# Recognition of a Haloferax methyltransferase domain-containing protein by a nanobody

The target was a methyltransferase domain-containing protein from Haloferax.

Target sequence: MPDDALGLAMLDRFRGCLRAPCIYRDGADTGDAHIYEHYLVPSERWPESKWEFVESLRPPVLDVGCGAGQHALAIQDRGEVVAFDVSPNAVRTARARGVESALVGDMFDPPTESGRFETVLANGTQIGLAGSLGDLANLLASLSEYTTDTGELVVDSYDSTRIDSEEFFGYRPDSRTGIARRTFHVEYGDLRGPDLEFLLVSPERLREVASDAGLDVADVSYSAPESSYFKARLR

Starting nanobody, numbered sequentially along the chain like the target: EVQLVESGGGLVQPGRSLTLSCAASGFTISTYINGWYRQAPGKQRELVAAILYTVTDYADSVKGRFTISRDNAKNSIYLQMNSLRPEDTALYYCAASRGLPGRQYWGQGTQVTVSS

Co-folded model of the target and the binder:
């Protein structure tokens, strides 16, 4: 079984400091995980665009793959949030930070009741863990069962038609336009997390997959005019 | 071509101060997470300080003594090191990364030796 390297790094950093370097690895390529900057910065220090995004999420919110709970913590003062992550230590960190409802769970079988969330949030390229277009369609359909009739899925990915492969960590091309993969694992001292592979889909591919799941892509927002990173809302 | 060039290292006595500089070229530093790392002989490279926008992060061993800063107009990063101790002796590297996860770019390093 792979180690909970990333989650333990979150917990250690929240409690004090890392006990060892925490890095992302793809073969010879490495980078610092920047645990504090990515997962633990309090909402008071967020840039305006991140605040605007989080404020746009309508409670009740289901936070899928919540990590150390940064979104849940920011939302819960204005409405209900149920957060979960497969990492026990990420969940422990979220709870220690004050997230009121944080559970250990799997996005393929969410640990909560269906049909009640105005927002189902899967941020951090979480939907890419489905691994194939068909499995992604199944995942989107499954997650949509957790929304109310007026609810939406909020997801993110990277548009491969905008990716510079020399600048994109873990990049794996695909012959199909608008499709790629990102692969890496996390190391924390002697601990080695699971090999992660994220399917990446362009907005055009996401529309096709969403249609197969009975959903429409209502909105696509790139983080910047030339960025490959985008968020989408599915209804 | 992305380049990071450190300067300002040297031999200093315990208790003294030193300022490290890192000049970046081939990219705009303000869109990256910028950091200083150090590697003492026989040890792994460790994060000393990082900066993202206005958010700074420090290793516990240097908190209160070291300050990271960034000058976007000069496309440069600095590390102000006060109250230096022998255990701060290391090769100091400037680094930059973009994204999550991000490819890490490294400078060549500048030696800091704290010794009487």
């Amino acid at each position: 079984m792979p180690d909970d390297a990333l989650g333990l790094a979150m917990l250690d950093r929240f409690r004090g400091c890392l006990r060892a370097p925490c890095i992302y690895r793809d073969g010879a390529d490495t980078g610092d995980a920047h645990i504090y900057e990515h997962y633990l910065v309090p909402s008071e220090r967020w840039p305006e665009s991140k605040w605007e995004f989080v404020e746009s999420l309508r409670p009740p919110v289901l936070d899928v793959g919540c990590g150390a709970g940064q979104h849940a913590l920011a939302i819960q003062d204005r409405g209900e949030v149920v957060a979960f992550d497969v990492s026990p230590n990420a969940v422990r960190t979220a709870r220690a930070r004050g997230v009121e409802s944080a559970l250990v769970g799997d996005m393929f079988d969410p640990p909560t009741e269906s049909g009640r969330f105005e927002t189902v949030l899967a941020n951090g390229t979480q939907i890419g863990l489905a691994g194939s277009l068909g499995d992604l369609a199944n995942l989107l359909a499954s997650l949509s069962e957790y929304t109310t009739d007026t609810g939406e899925l909020v997801v993110d990915s990277y548009d491969s038609t905008r990716i510079d492969s020399e600048e994109f960590f873990g990049y794996r091309p695909d012959s199909r336009t608008g499709i790629a993969r990102r692969t890496f694992h996390v190391e924390y001292g002697d601990l080695r997390g699971p090999d992660l592979e994220f399917l990446l889909v362009s907005p055009e591919r996401l529309r096709e997959v969403a249609s197969d799941a009975g959903l429409d892509v209502a909105d696509v927002s790139y983080s910047a005019p030339e960025s490959s990173y985008f968020k989408a809302r599915l209804r | 071509e992305v380049q990071l060039v450190e300067s300002g290292g040297g031999l200093v006595q315990p208790g003294r101060s030193l300022t490290l500089s890192c000049a970046a070229s081939g990219f705009t530093i303000s869109t990256y997470i910028n950091g200083w790392y150090r590697q003492a002989p026989g040890k792994q490279r460790e994060l000393v300080a990082a900066i993202l926008y206005t958010v700074t992060d420090y290793a516990d061993s240097v908190k209160g003594r070291f300050t990271i800063s960034r000058d976007n107009a000069k496309n440069s990063i600095y590390l102000q090191m006060n109250s230096l101790r022998p255990e701060d002796t290391a090769l100091y590297y400037c680094a930059a990364s973009r994204g999550l996860p991000g490819r890490q770019y490294w400078g060549q390093g500048t030696q800091v030796t704290v010794s009487s």

All structures, and all judgments of how a change affected binding, were computed rather than measured.

## Contacts across the three CDRs

The L52R+R103F variant's affinity was estimated to be far lower than that of the starting design, which remained the incumbent. Binder L52 in CDR2 had rested against target E37, while R103 in CDR3 had formed a salt bridge with target D29 and a hydrogen bond to the backbone of target E166. Phenylalanine can make neither polar interaction, a plausible cost. However, the variant could not be placed reliably on the target, and the two effects could not be separated.

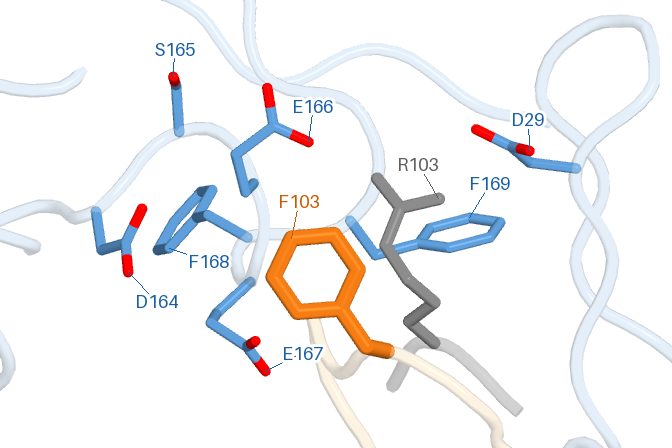
R103F overlaid on the incumbent's pose near target D29, E166 and E167, with the old side chain gray, the new one orange and target residues blue. The close-ups each come from a single predicted structure, whose polar contacts are dashed; the text counts only contacts that most of the models share.

Predicted engagement of the target by the I33L+A50V variant waned sharply. Binder I33 in CDR1 had lain against target H34 and H38, and binder A50 had grazed target H34 and E37. No dependable complex emerged. Reshaping one side chain while enlarging the other may have crowded the area around target H34.

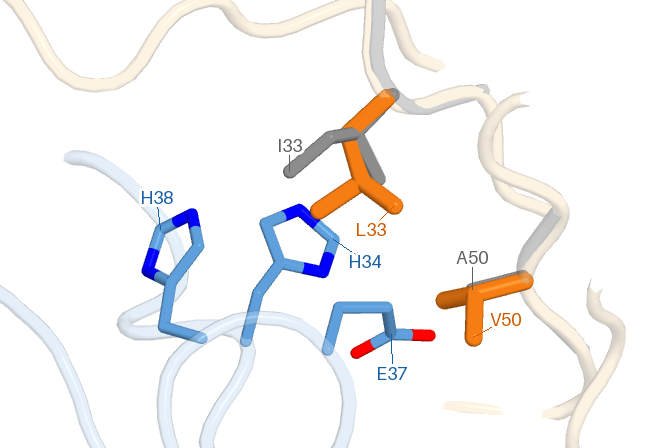
I33L+A50V overlaid on the incumbent's pose, with target H34, E37 and H38.

S97T+G102F probably left the binder holding the target far less tightly, according to the prediction. In CDR3, S97 had been hydrogen-bonded to target H34, and G102 had only brushed target G31 and F169. The variant's placement was uncertain. A phenyl ring may not have fitted where glycine sat, but this pair alone could not show which replacement was responsible.

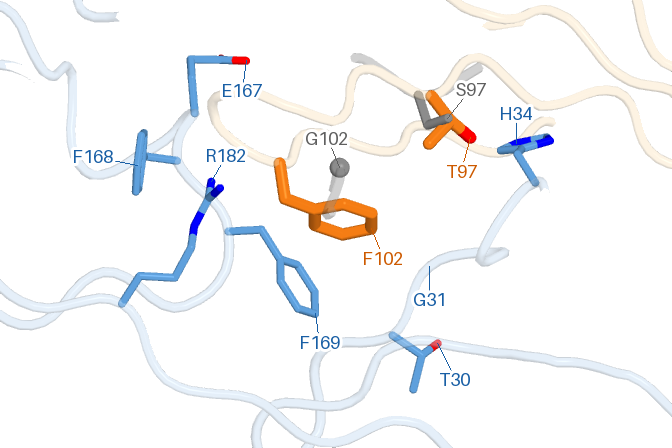
S97T+G102F overlaid on the incumbent's pose, near target G31, H34 and F169.

Carrying R103N alone, the binder was predicted to bind far worse than the incumbent, again without a trustworthy pose. Asparagine is polar but short and uncharged, and would struggle to link target D29 with the E166 backbone. This acidic patch appeared to need the reach and positive charge of arginine.

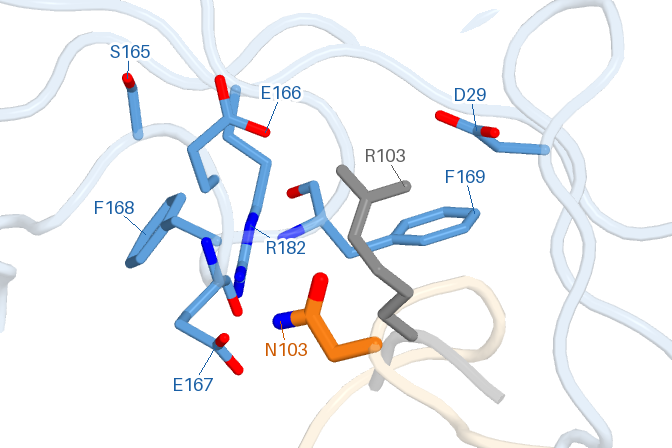
R103N overlaid on the incumbent's pose, near target D29, E166 and E167.

## CDR3 beside the target's histidines

S97T alone was predicted to be strongly favorable for binding, and the variant became the incumbent. Threonine kept serine's hydrogen bond to target H34 and added packing against that residue, presumably through its extra methyl group. Binder L100 also reached H34, and binder Q104 gained a main-chain hydrogen bond with target T30, while contacts from binder I33 and D60 to target H38 and C17, respectively, were lost. The result pointed to G102F as the likely liability in the earlier pair.

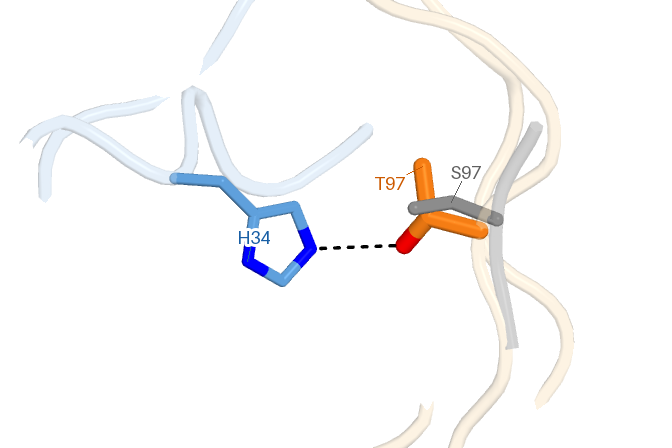
S97T beside target H34.

The L100P variant's affinity was estimated to be higher than the incumbent's, and the replacement was kept. Leucine had touched target Y24, A33, H34 and H38, whereas proline sat against Y24, H38 and Y39. Binder T97 lost its hydrogen bond to target H34, but framework Y37 of the binder gained one, and binder I33 added contacts with target E37 and H38. Proline packs well on aromatic rings and restricts a loop's backbone, and either property may have helped.

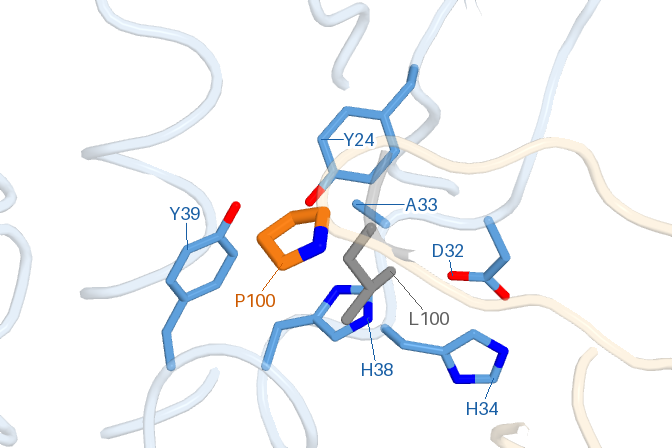
L100P among target Y24, H34, H38 and Y39.

## The CDR2 surface

Modelled engagement of the target by the L52V+Y53W variant intensified, and both replacements were carried forward. Binder V52 touched target E37, as leucine had. At binder position 53, tyrosine had met only target P47, whereas tryptophan spread across V41, W46, P47 and K50. The broad indole, suited to covering nonpolar side chains and the hydrocarbon stem of a lysine, was the likelier contributor, although the pair did not isolate it.

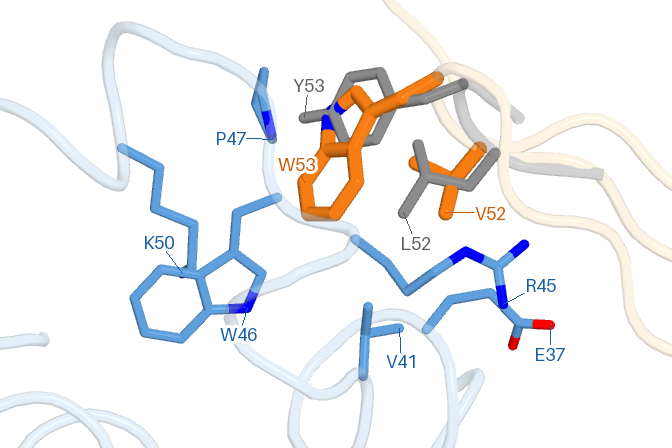
L52V+Y53W with target E37, V41, W46, P47 and K50.

W53F+V55Y was expected to leave the binder far less tightly bound, and the incumbent stood. Binder W53 had covered the patch around target W46, with binder V55 alongside on target V41 and R45. The variant gave no reliable bound structure. The smaller ring may have surrendered coverage, the tyrosine may have been too bulky for valine's place, or both.

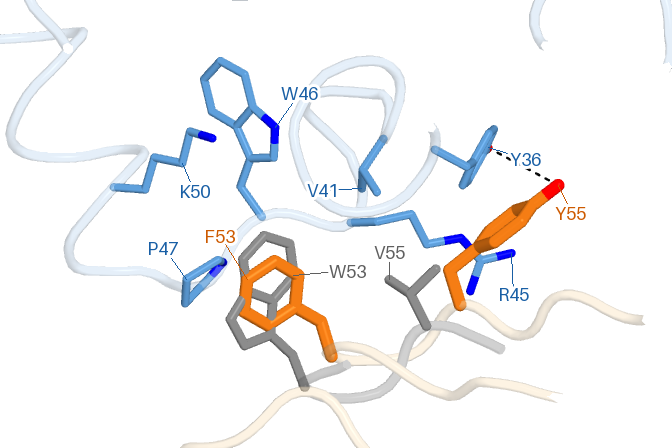
W53F+V55Y with target V41, R45, W46, P47 and K50.

Carrying D57G, the binder was computed to bind far worse than the incumbent. The aspartate had formed a salt bridge with target R13 and leaned on target Y36, while glycine made no lasting contact. Although the replacement removed a negative charge close to target E37, the lost interactions, and perhaps the looser backbone, appeared to outweigh any relief from repulsion.

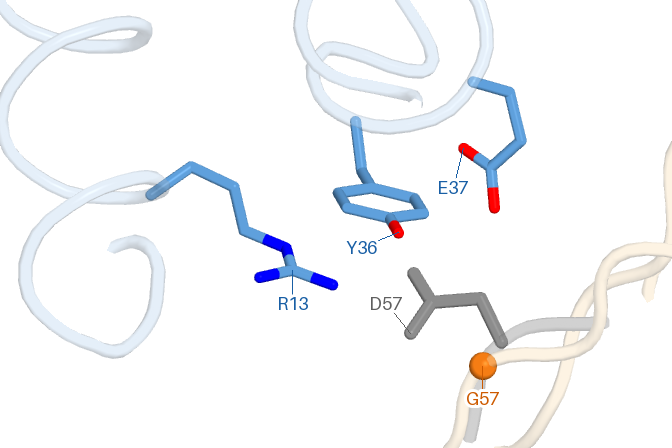
D57G with target R13, Y36 and E37.

## The tip of CDR3

P100F was predicted to be unfavorable for binding and was not kept. Of proline's partners, target Y24, H38 and Y39, phenylalanine retained only H38. The hydrogen bond to target H34 passed back from binder Y37 to T97, and binder L47 lost its contact with that histidine. Since leucine had also ranked below proline, the site seemed to reward a compact, constrained shape more than hydrophobic bulk.

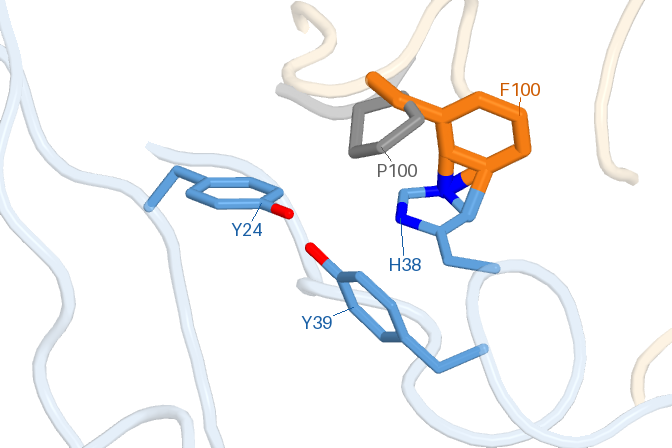
P100F with target Y24, H38 and Y39.

The P100F+G102I variant's affinity was estimated to be far lower than the incumbent's, and its position on the target was unresolved. Binder G102 had made only glancing contact with target Y24, T30, G31 and F169. The decline exceeded that for P100F alone, suggesting an added cost from isoleucine. As with G102F, the loop may have lacked room for a large side chain or needed glycine's backbone freedom.

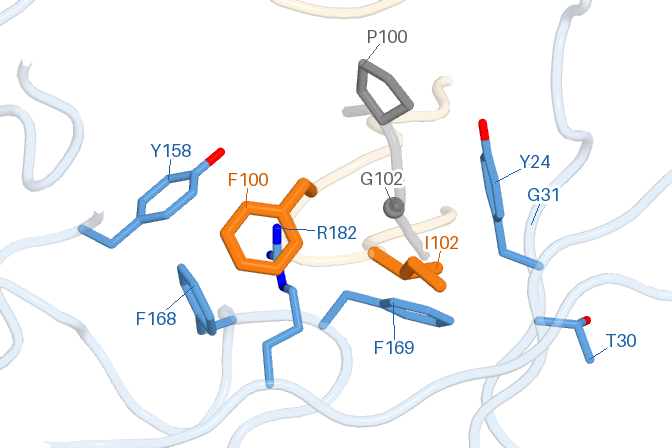
P100F+G102I overlaid on the incumbent's pose, near target Y24, T30, G31 and F169.

Computed engagement of the target by the G99L variant waned steeply. Glycine and leucine alike only skimmed target H38, so direct contacts did not explain the loss. The neighboring binder P100, however, left target Y24 and H38 for Y158, and binder P101 came against target H38. Leucine may therefore have acted indirectly, by shifting the loop tip.

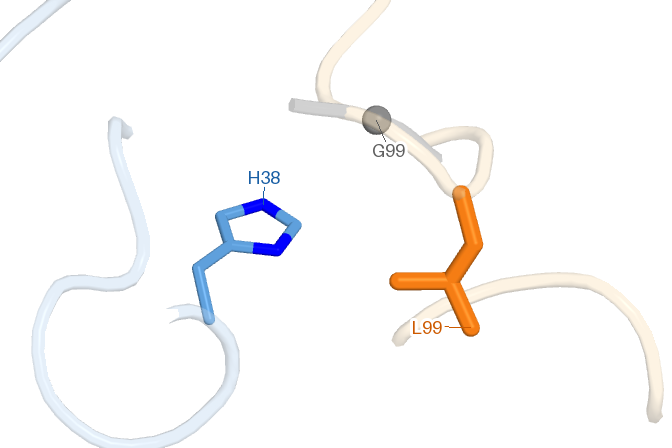
G99L beside target H38.

P101Y probably left the binder far less tightly attached, as modelled. Proline had nestled among target Y24, F169, R182 and F184. Tyrosine kept the packing only on R182 and formed a main-chain hydrogen bond with F169, while binder P100 lost target Y24. A new hydrogen bond from binder Y32 to target H38 and a salt bridge from binder R98 to target E167 did not compensate. Proline's fit in this largely aromatic site appeared to matter more than the added polar contacts.

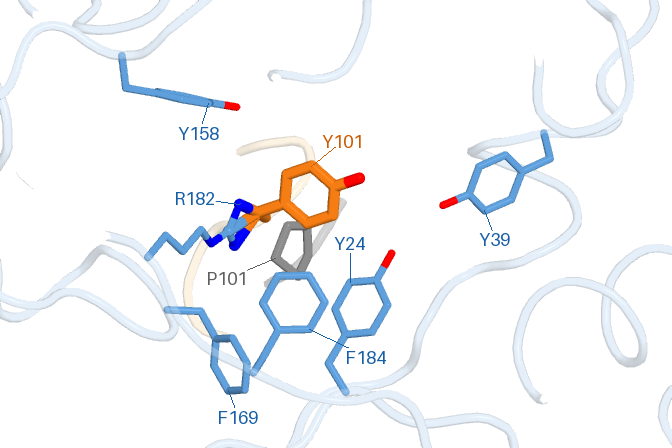
P101Y among target Y24, F169, R182 and F184.

## The patch around target P47

Carrying W53M, the binder was predicted to bind worse than the incumbent, which was retained. Methionine touched target P47 but gave up V41, W46 and K50. This single replacement supported the inference that tryptophan's broad, rigid surface mattered here, since a slender, flexible hydrophobic chain did not substitute for it.

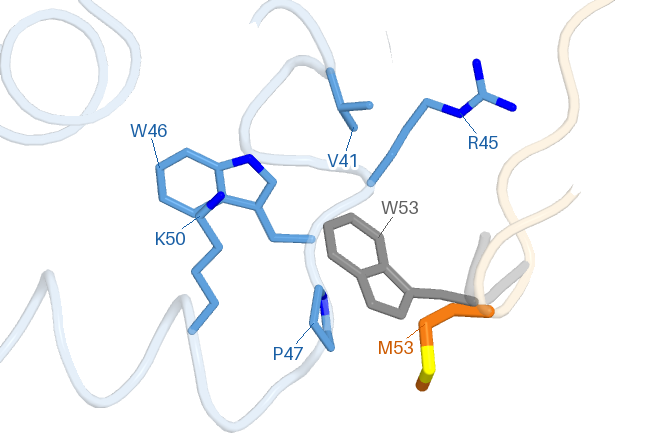
W53M with target V41, W46, P47 and K50.

## What the target wants from a binder

The best design overall carried L52V+Y53W+S97T+L100P, and its predicted binding was far better than that of the start, with a confidently modelled interface.

Final sequence: EVQLVESGGGLVQPGRSLTLSCAASGFTISTYINGWYRQAPGKQRELVAAIVWTVTDYADSVKGRFTISRDNAKNSIYLQMNSLRPEDTALYYCAATRGPPGRQYWGQGTQVTVSS

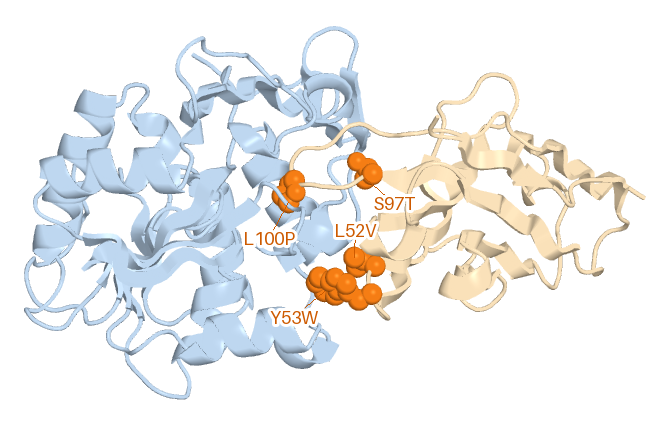
The whole final complex, with the target pale blue, the binder pale orange and the side chains of L52V+Y53W+S97T+L100P as orange spheres.

In CDR3, the predictions favored prolines at 100 and 101 against the aromatic surface around target Y24, flanked by glycines at 99 and 102. They preferred threonine to serine at binder 97, and a long, positive arginine at 103 facing target D29 and E166. In CDR2, they favored tryptophan at 53 over the patch around target P47 and aspartate at 57 opposite target R13.

The favored design also had aliphatic residues at binder 33, 52 and 55, although these were varied only in pairs. Binder Y37, Q104 and Y105 supplied further hydrogen bonds and were never replaced.

The predictions argued against removing either salt bridge, narrowing the side chain at binder 53, exchanging the prolines for aromatic residues, or adding bulk at the flanking glycines, however little those glycines touched the target.